Binding a Chloroflexota acyl-CoA thioesterase

A phenylalanine stands on a loop of the target, between a helix and a short run of proline and leucine. It is part of the site studied here, on an acyl-CoA thioesterase from a Chloroflexota bacterium. The structures are computer models, so read every effect on binding as a prediction.

Target sequence: MTLNTIKVTFPVRYSECDPLGIAHHSSYVIWFEEARHEYMRRHPADYEQLAEEGVFMPLSELRVRYRAPARFGDIITIRSWMTEVKSRRATFYHQVQRSDTEEILAEGETVHICFDVKTMELRRIPPRVKGLLERYLQSTSPPAPLPKGEGRGS

Starting binder: QLEEYASEWEEILKALEKKFKKKGNPEAVDIAKKAIKLLEKKEGDEQEYIRNYFKAEAAKQYLEYLLAKQ

Co-folded model of the target and the binder:
């Protein structure tokens, strides 16, 4: 397992579900962001560099394939890894698994665009930040064993 | 659903705006105001709403970083 692959595990929360106990679709993007933020928490100096420059990488594009519902009380594992870094953007891939069965409930791709909070404008990734992101990308293998392309939507 | 999350972020950003106004940091106040406006936008499709939500989150994170750096 590479340093740029993150796994977070938690129960599906009541607030994330509809009255039937099925997770709202908007909850998935929040879960993907929680995985990405856990990545940053494990690298606090890297977060400091971003914050000093006032540069952040908010989500710009989201694609999710929903294969099966996540339900209140399910224990889920989010597996996330970076797949691409360019001059203005970085891309993550995510899988949501039911932890006990390893059933893939959803898969997603998030594109993050460099955003200068001081100007509120999109910008190029600063060289210090880009170097940091490229080091994370260098471990490019997805965690084994992924079902290749199976059930993937787009 | 995201509208409920946006309402919570808006309350937090308004509190941050007030704190930075007391501290005399007009640049941070302006950032907070602009982030609140992003959350209030209703135009565009769902993807644009999501983009504005996460831009506002980035602004909130930066303002929280500035407070913690004191």
């Amino acid at each position: 397992m590479t340093l740029n692959t993150i796994k977070v595990t938690f129960p599906v929360r009541y607030s994330e579900c509809d009255p039937l106990g099925i997770a709202h679709h908007s909850s998935y993007v929040i879960w993907f962001e929680e995985a990405r933020h856990e990545y940053m928490r494990r690298h606090p100096a890297d977060y400091e560099q971003l914050a000093e420059e006032g540069v952040f990488m908010p989500l710009s594009e989201l694609r999710v394939r929903y294969r099966a519902p996540a339900r209140f009380g399910d224990i889920i594992t989010i597996r996330s890894w970076m797949t691409e870094v360019k001059s203005r953007r970085a891309t993550f891939y995510h899988q949501v698994q039911r932890s006990d069965t390893e059933e893939i409930l959803a898969e997603g791709e998030t594109v993050h665009i460099c955003f200068d909070v001081k100007t509120m404008e999109l910008r190029r990734i600063p060289p210090r930040v880009k170097g940091l992101l490229e080091r994370y990308l260098q471990s490019t293998s997805p965690p084994a064993p992924l079902p290749k392309g199976e059930g993937r939507g787009s | 659903q995201l509208e409920e999350y946006a309402s919570e972020w808006e309350e937090i950003l308004k509190a941050l705006e007030k704190k930075f106004k007391k501290k005399g940091n007009p640049e941070a106040v302006d950032i907070a105001k602009k982030a609140i406006k992003l959350l209030e936008k209703k135009e565009g499709d769902e993807q644009e709403y999501i983009r504005n939500y996460f831009k506002a989150e980035a602004a909130k994170q930066y303002l929280e970083y500035l407070l913690a750096k004191q």

The binder has 70 residues and meets the target mainly through its third helix. Each step mutates the running best, initially the starting binder, and is compared with it. Mutated residues belong to the binder, and the residues they contact belong to the target.

Q: In helix 3, F54 lies against target V29, E33, P58 and L59, K55 against F115, and A58 against F56 and F115. What do F54W, K55T and A58T do to the strength of the complex?

A: They greatly weaken it, by prediction. W54 trades P58 for I30, and both threonines reach F56 and P58. The new contacts do not compensate, perhaps because the larger ring or the branched threonines fit poorly.

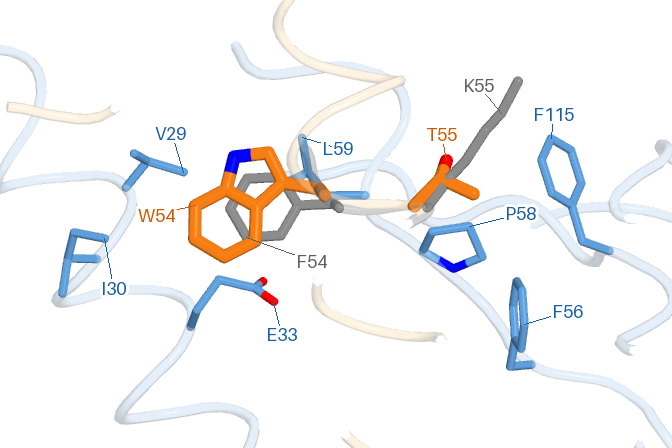
F54W and K55T by target V29, E33, F56 and F115, with old side chains gray, new ones orange and target residues blue. Only one of the repeated predictions is pictured each time, with dashes for its possible hydrogen bonds; the text counts only contacts that most of the models share.

Q: Also in helix 3, Q47 hydrogen-bonds to the backbone of target L62, Y49 has no lasting contact, and Q61 touches F56. With Q47E, Y49M and Q61H, does the binder hold on as well as before?

A: Yes, and it is predicted to hold better. E47 and M49 make no stable contact, while H61 keeps F56, adds H37 and forms a backbone hydrogen bond to Y47. A ring that is also polar may suit these aromatic neighbors, though its contribution is not isolated. All three mutations enter the running best.

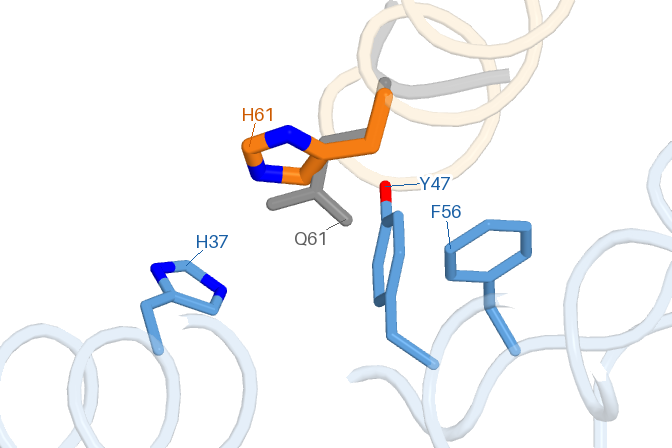
Q61H beside target H37, Y47 and F56.

Q: I31 in helix 2 grazes target V117 and K118, and H61 contacts H37, Y47 and F56. True or false: I31M with H61T makes a weaker binder.

A: True, predicted binding is weaker. M31 reaches F56 and V117, but T61 touches only Y47, and binder Y62 loses F56. Threonine may be too short to replace the ring.

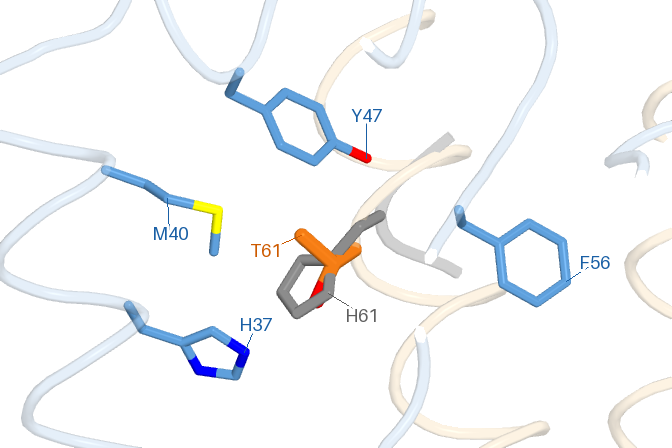
H61T among target H37, M40, Y47 and F56.

Q: Q1 at the binder's tip touches target H24, F54 meets V29, E33 and L59, and Y62 in helix 3 covers F56 and V117. What happens to binding with Q1V, F54W and Y62M?

A: Modeled binding gets much weaker. V1 keeps H24, W54 adds I30, and M62 leaves V117 for L50 and A51. Binder R51 also loses target S60. Changing both aromatic residues may unsettle the seating of the helix.

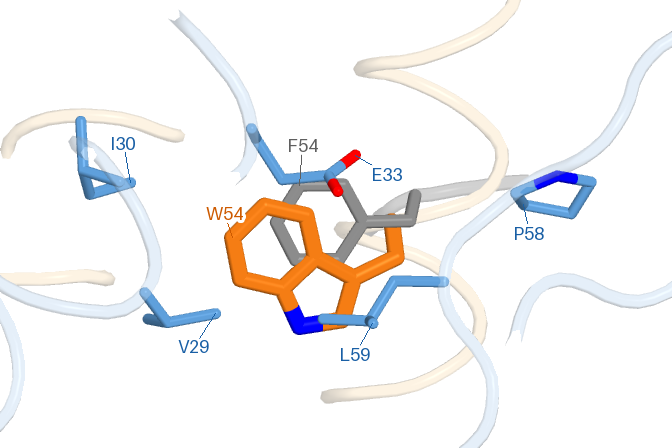
F54W against target V29, I30, E33 and L59.

Q: In helix 3, E57 sits near the like charge of target E33, and A59 just brushes V117. Are E57R and A59V a gain-of-affinity pair?

A: Yes, predicted affinity improves. R57 forms a salt bridge with E33, and V59 settles against V117 and M120, although H61 loses its hydrogen bond to Y47. Turning repulsion into attraction and enlarging a hydrophobic contact could both help. Both mutations join the running best.

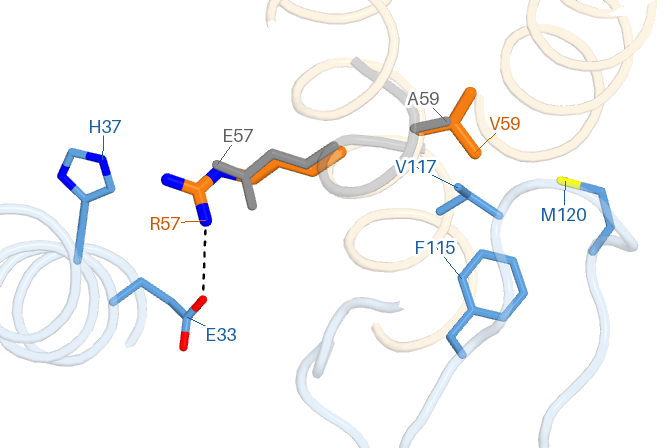
E57R and A59V with target E33, V117 and M120.

Q: F54 rests on target V29, E33 and L59, R57 pairs with E33, and K69, near the end of helix 3, has no regular partner. What do F54M, R57E and K69P do to the strength of the complex?

A: They weaken it in the model. M54 swaps V29 for P58, and P69 stays unengaged. E57 hydrogen-bonds to H37 but again faces E33, and that repulsion probably contributes.

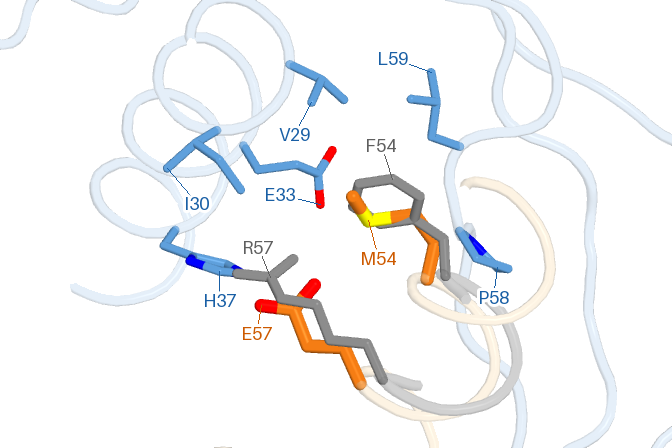
F54M and R57E near target V29, E33, H37 and L59.

Q: L2 in helix 1 lies on target V29 and I30, I31 skims V117 and K118, and F54 touches V29, E33 and L59. Does the L2Q, I31V, F54A variant hold on as well?

A: No, it is expected to hold far less well. Q2 disengages, V31 only skims V117, and A54 touches just P58. Binder Y5 loses I30 too. Leaving this hydrophobic patch uncovered likely outweighs a new salt bridge from binder K69 to target E52.

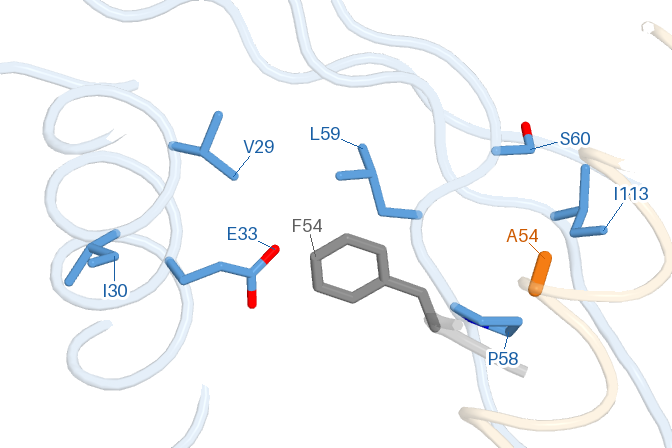
F54A by target V29, E33, P58 and L59.

Q: Q1 lightly touches target H24 and S26, L2 covers V29 and I30, and Y5 in helix 1 leans on I30. True or false: Q1L, L2M and Y5F make a weaker binder.

A: True, by prediction. L1 reaches E16 and S27, while M2 and F5 keep I30. M2 gives up V29, a possible cost, but the contacts do not settle the cause.

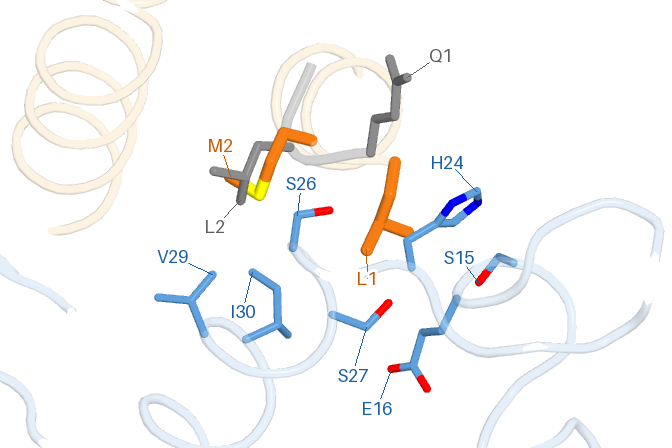
Q1L and L2M near target E16, S27, V29 and I30.

Q: Along helix 3, A58 meets target F56, V59 meets V117 and M120, and Y65 meets E48 and A51. What happens to binding with A58I, V59P and Y65F?

A: Predicted binding falls sharply, and the binder cannot be placed reliably, so its contacts are unknown. Proline lacks the backbone NH that a helix needs, and isoleucine may crowd F56.

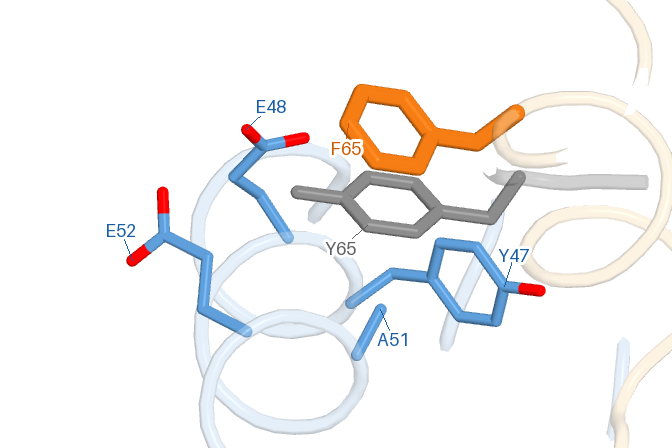
Y65F overlaid on the running best's pose, by target E48 and A51.

Q: L2 touches target V29 and I30, F54 touches V29, E33 and L59, and Y62 touches F56 and V117. Are L2S, F54W and Y62L a gain-of-affinity set?

A: No, they greatly reduce computed affinity, and the binder shifts. S2 loses its contacts, W54 adds I30, and L62 touches only A51. Binder Y5 and V59 lose I30 and V117 respectively, suggesting that both ends of the interface loosen.

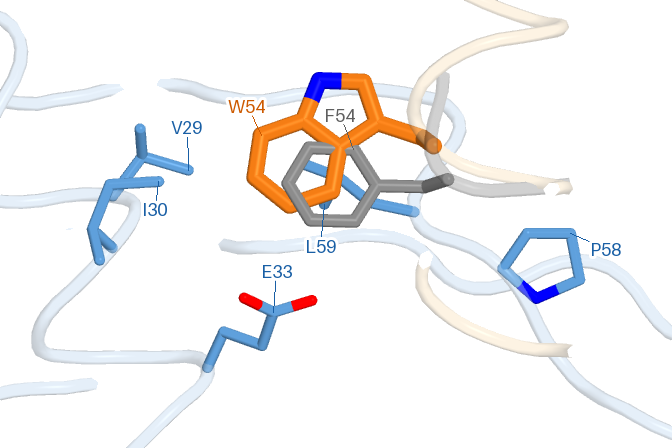
F54W beside target V29, I30, E33 and L59.

Q: Y5 rests on target I30, F54 on V29, E33 and L59, and A58 on F56. What do Y5R, F54L and A58G do to the strength of the complex?

A: They are predicted to weaken it severely. R5 keeps I30 and forms salt bridges with E16 and E34, but approaches the positive R13. L54 loses V29, and G58 scarcely reaches F56. The new ion pairs apparently cannot repay the lost packing, and glycine may also destabilize the helix.

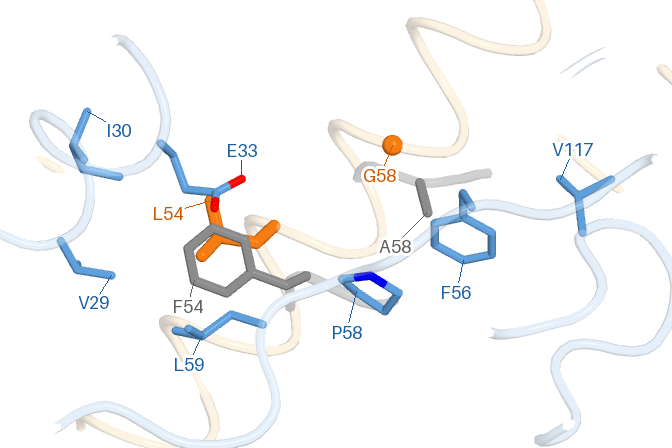
F54L and A58G with target V29, E33, F56 and L59.

Q: I31 brushes target V117 and K118, while V59 sits against V117 and M120. Does the I31V, V59K variant hold on as well?

A: No, its predicted hold is far poorer. V31 remains marginal. K59 touches F56 and hydrogen-bonds to the V117 backbone, but binder K34, K55 and H61 lose M120, F115 and F56 respectively. A long, charged side chain probably suits this hydrophobic spot poorly.

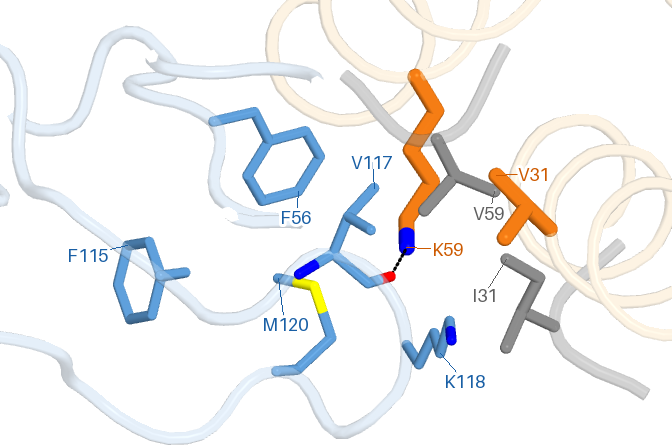
V59K and I31V near target F56, V117 and M120.

Q: W9 in helix 1 makes glancing contact with target I30, and Y62 lies on F56 and V117. True or false: W9Q with Y62F makes a weaker binder.

A: True, much weaker in the model, and the binder moves. Q9 is out of contact. F62 keeps V117 and gains A51 and a backbone hydrogen bond to Y47, but loses F56. The salt bridge from binder R57 to E33 breaks. The tyrosine hydroxyl may matter, or W9 may support the binder's fold.

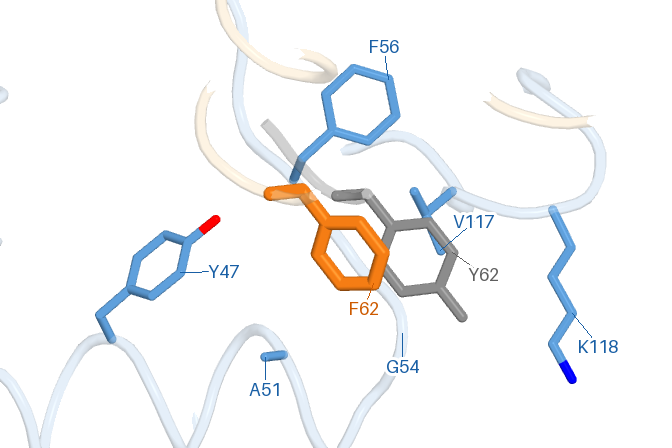
Y62F among target Y47, A51, F56 and V117.

Q: In helix 2, I31 grazes target V117 and K118, and K34 lies along M120. What happens to binding with I31Y and K34I?

A: It is predicted to get much weaker. Y31 presses on V117 and K118, and I34 keeps M120, but binder V59 loses V117 and M120 while H61 loses F56. Extra bulk on helix 2 may lever helix 3 away.

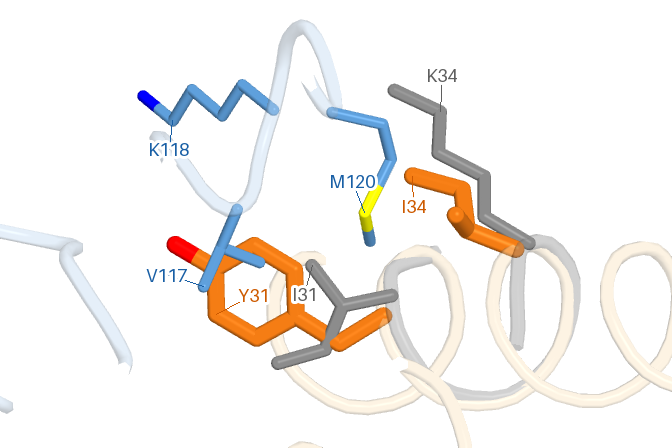
I31Y and K34I by target V117, K118 and M120, with the old binder overlaid on the new pose.

Q: Q1 skims target H24 and S26, and R51 in helix 3 touches S60. Are Q1N and R51H a gain-of-affinity pair?

A: No, predicted affinity is about unchanged, and the running best stays. N1 skims S15 and S26. H51 keeps S60, adds P58 and L59, and hydrogen-bonds to the L59 backbone. Binder E47 now nears the like charge of target E61, which may offset those additions.

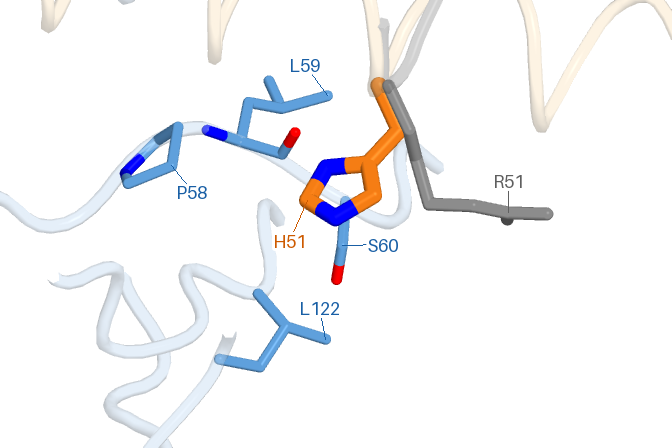
R51H against target P58, L59 and S60.

Q: L38 in helix 2 only just reaches target M120, while A58 and H61 both touch F56. What do L38M, A58M and H61F do to the strength of the complex?

A: They weaken it greatly, by prediction. M38 engages M120, M58 adds P58, and F61 leaves F56 for H37 and a backbone hydrogen bond to Y47. Binder R57 loses its salt bridge with E33, perhaps because the larger side chains displace the helix.

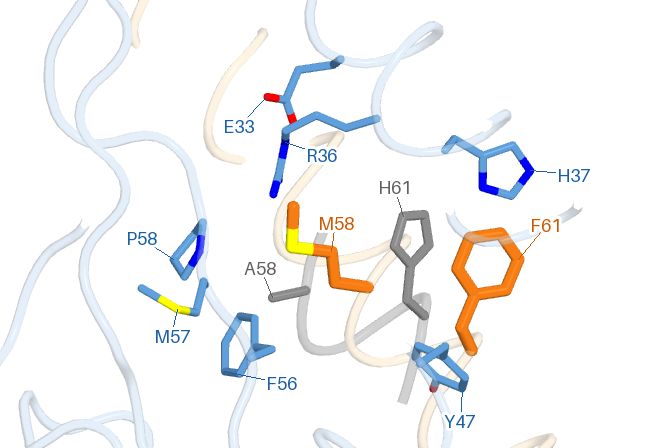
A58M and H61F near target H37, Y47, F56 and P58.

Q: I50 in helix 3 brushes target L59, and F54 covers V29, E33 and L59. Does the I50P, F54V variant hold on as well?

A: No, it is modeled to hold far less well. P50 loses contact, V54 reaches only P58, and binder Y5 comes off I30. Valine probably underfills the space, and proline may distort the helix.

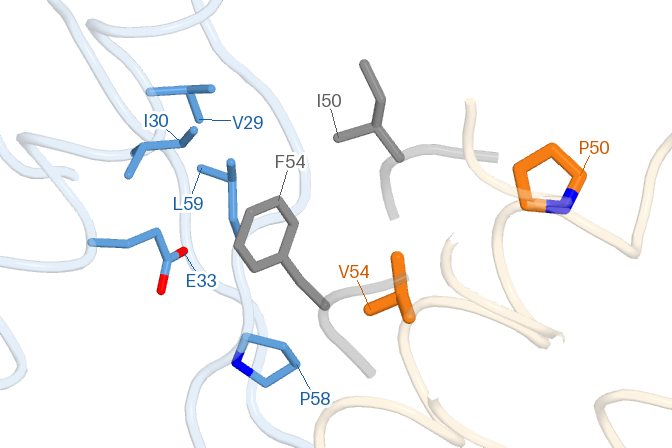
F54V and I50P by target V29, E33, P58 and L59.

Q: K55 lies on target F115, A58 on F56, and Y65 on E48 and A51. True or false: K55E, A58L and Y65D make a weaker binder.

A: True, predicted binding is far weaker, and no trustworthy placement emerges. With no contacts to read, we can only suspect that leucine crowds F56 or that aspartate is repelled by E48.

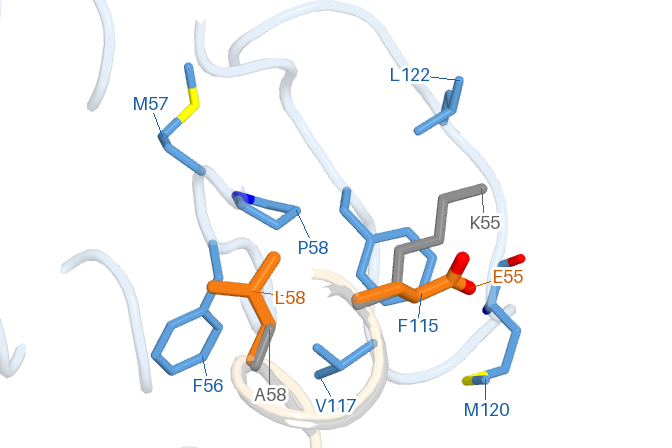
A58L and K55E overlaid on the running best's pose, near target F56 and F115.

Q: E43 in a loop and Y53 in helix 3 have no lasting target contacts, and K55 touches F115. What happens to binding with E43A, Y53T and K55F?

A: It gets weaker in the prediction. A43 and T53 remain unengaged, while F55 spreads over F56, P58, F115 and M120. However, binder H61 and Y62 lose F56, and V59 loses V117, so the new ring may gain its contacts at their expense.

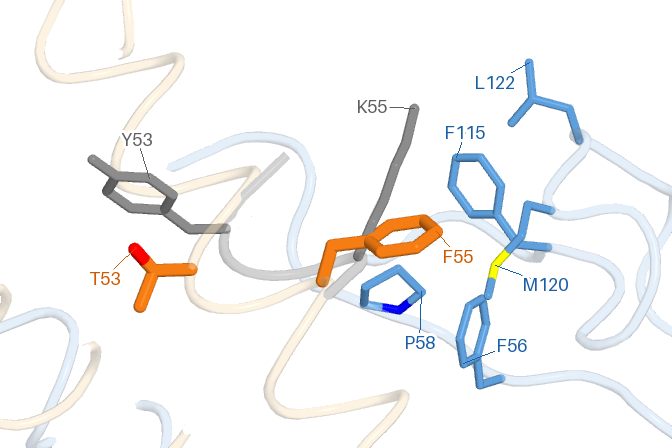
K55F and Y53T with target F56, P58, F115 and M120.

The overall best carries Q47E, Y49M, E57R, A59V and Q61H. It is predicted to bind far better than the starting design, with a confidently modeled interface.

Final binder: QLEEYASEWEEILKALEKKFKKKGNPEAVDIAKKAIKLLEKKEGDEEEMIRNYFKARAVKHYLEYLLAKQ

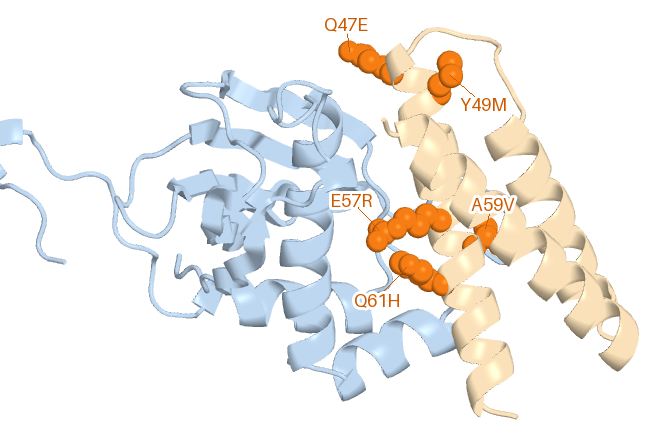
The final complex, with the target pale blue, the binder pale orange and side chains that differ from the start as orange spheres.

What does this target want? Mutations always came in groups, so each preference is an inference. The predictions favor a binder whose third helix keeps phenylalanine at 54 against target V29, E33 and L59, with binder L2 and Y5 covering the V29 and I30 patch. Around target F56, they favor a small alanine at 58, histidine at 61 and tyrosine at 62. They also favor a positive side chain at 57 facing target E33, and a compact hydrophobic one at 59 against V117 and M120. Binder K34, K55 and Y65 complete the interface at target M120, F115 and the E48 and A51 pair, while position 51 accepts arginine or histidine.

The predictions disfavor replacing binder F54, A58 or Y62, placing a negative charge at 57 or lysine at 59, adding bulk at 31, and putting proline within helix 3. Additional contacts often accompany weaker predicted binding when they come at the cost of the existing fit around target F56 and V117.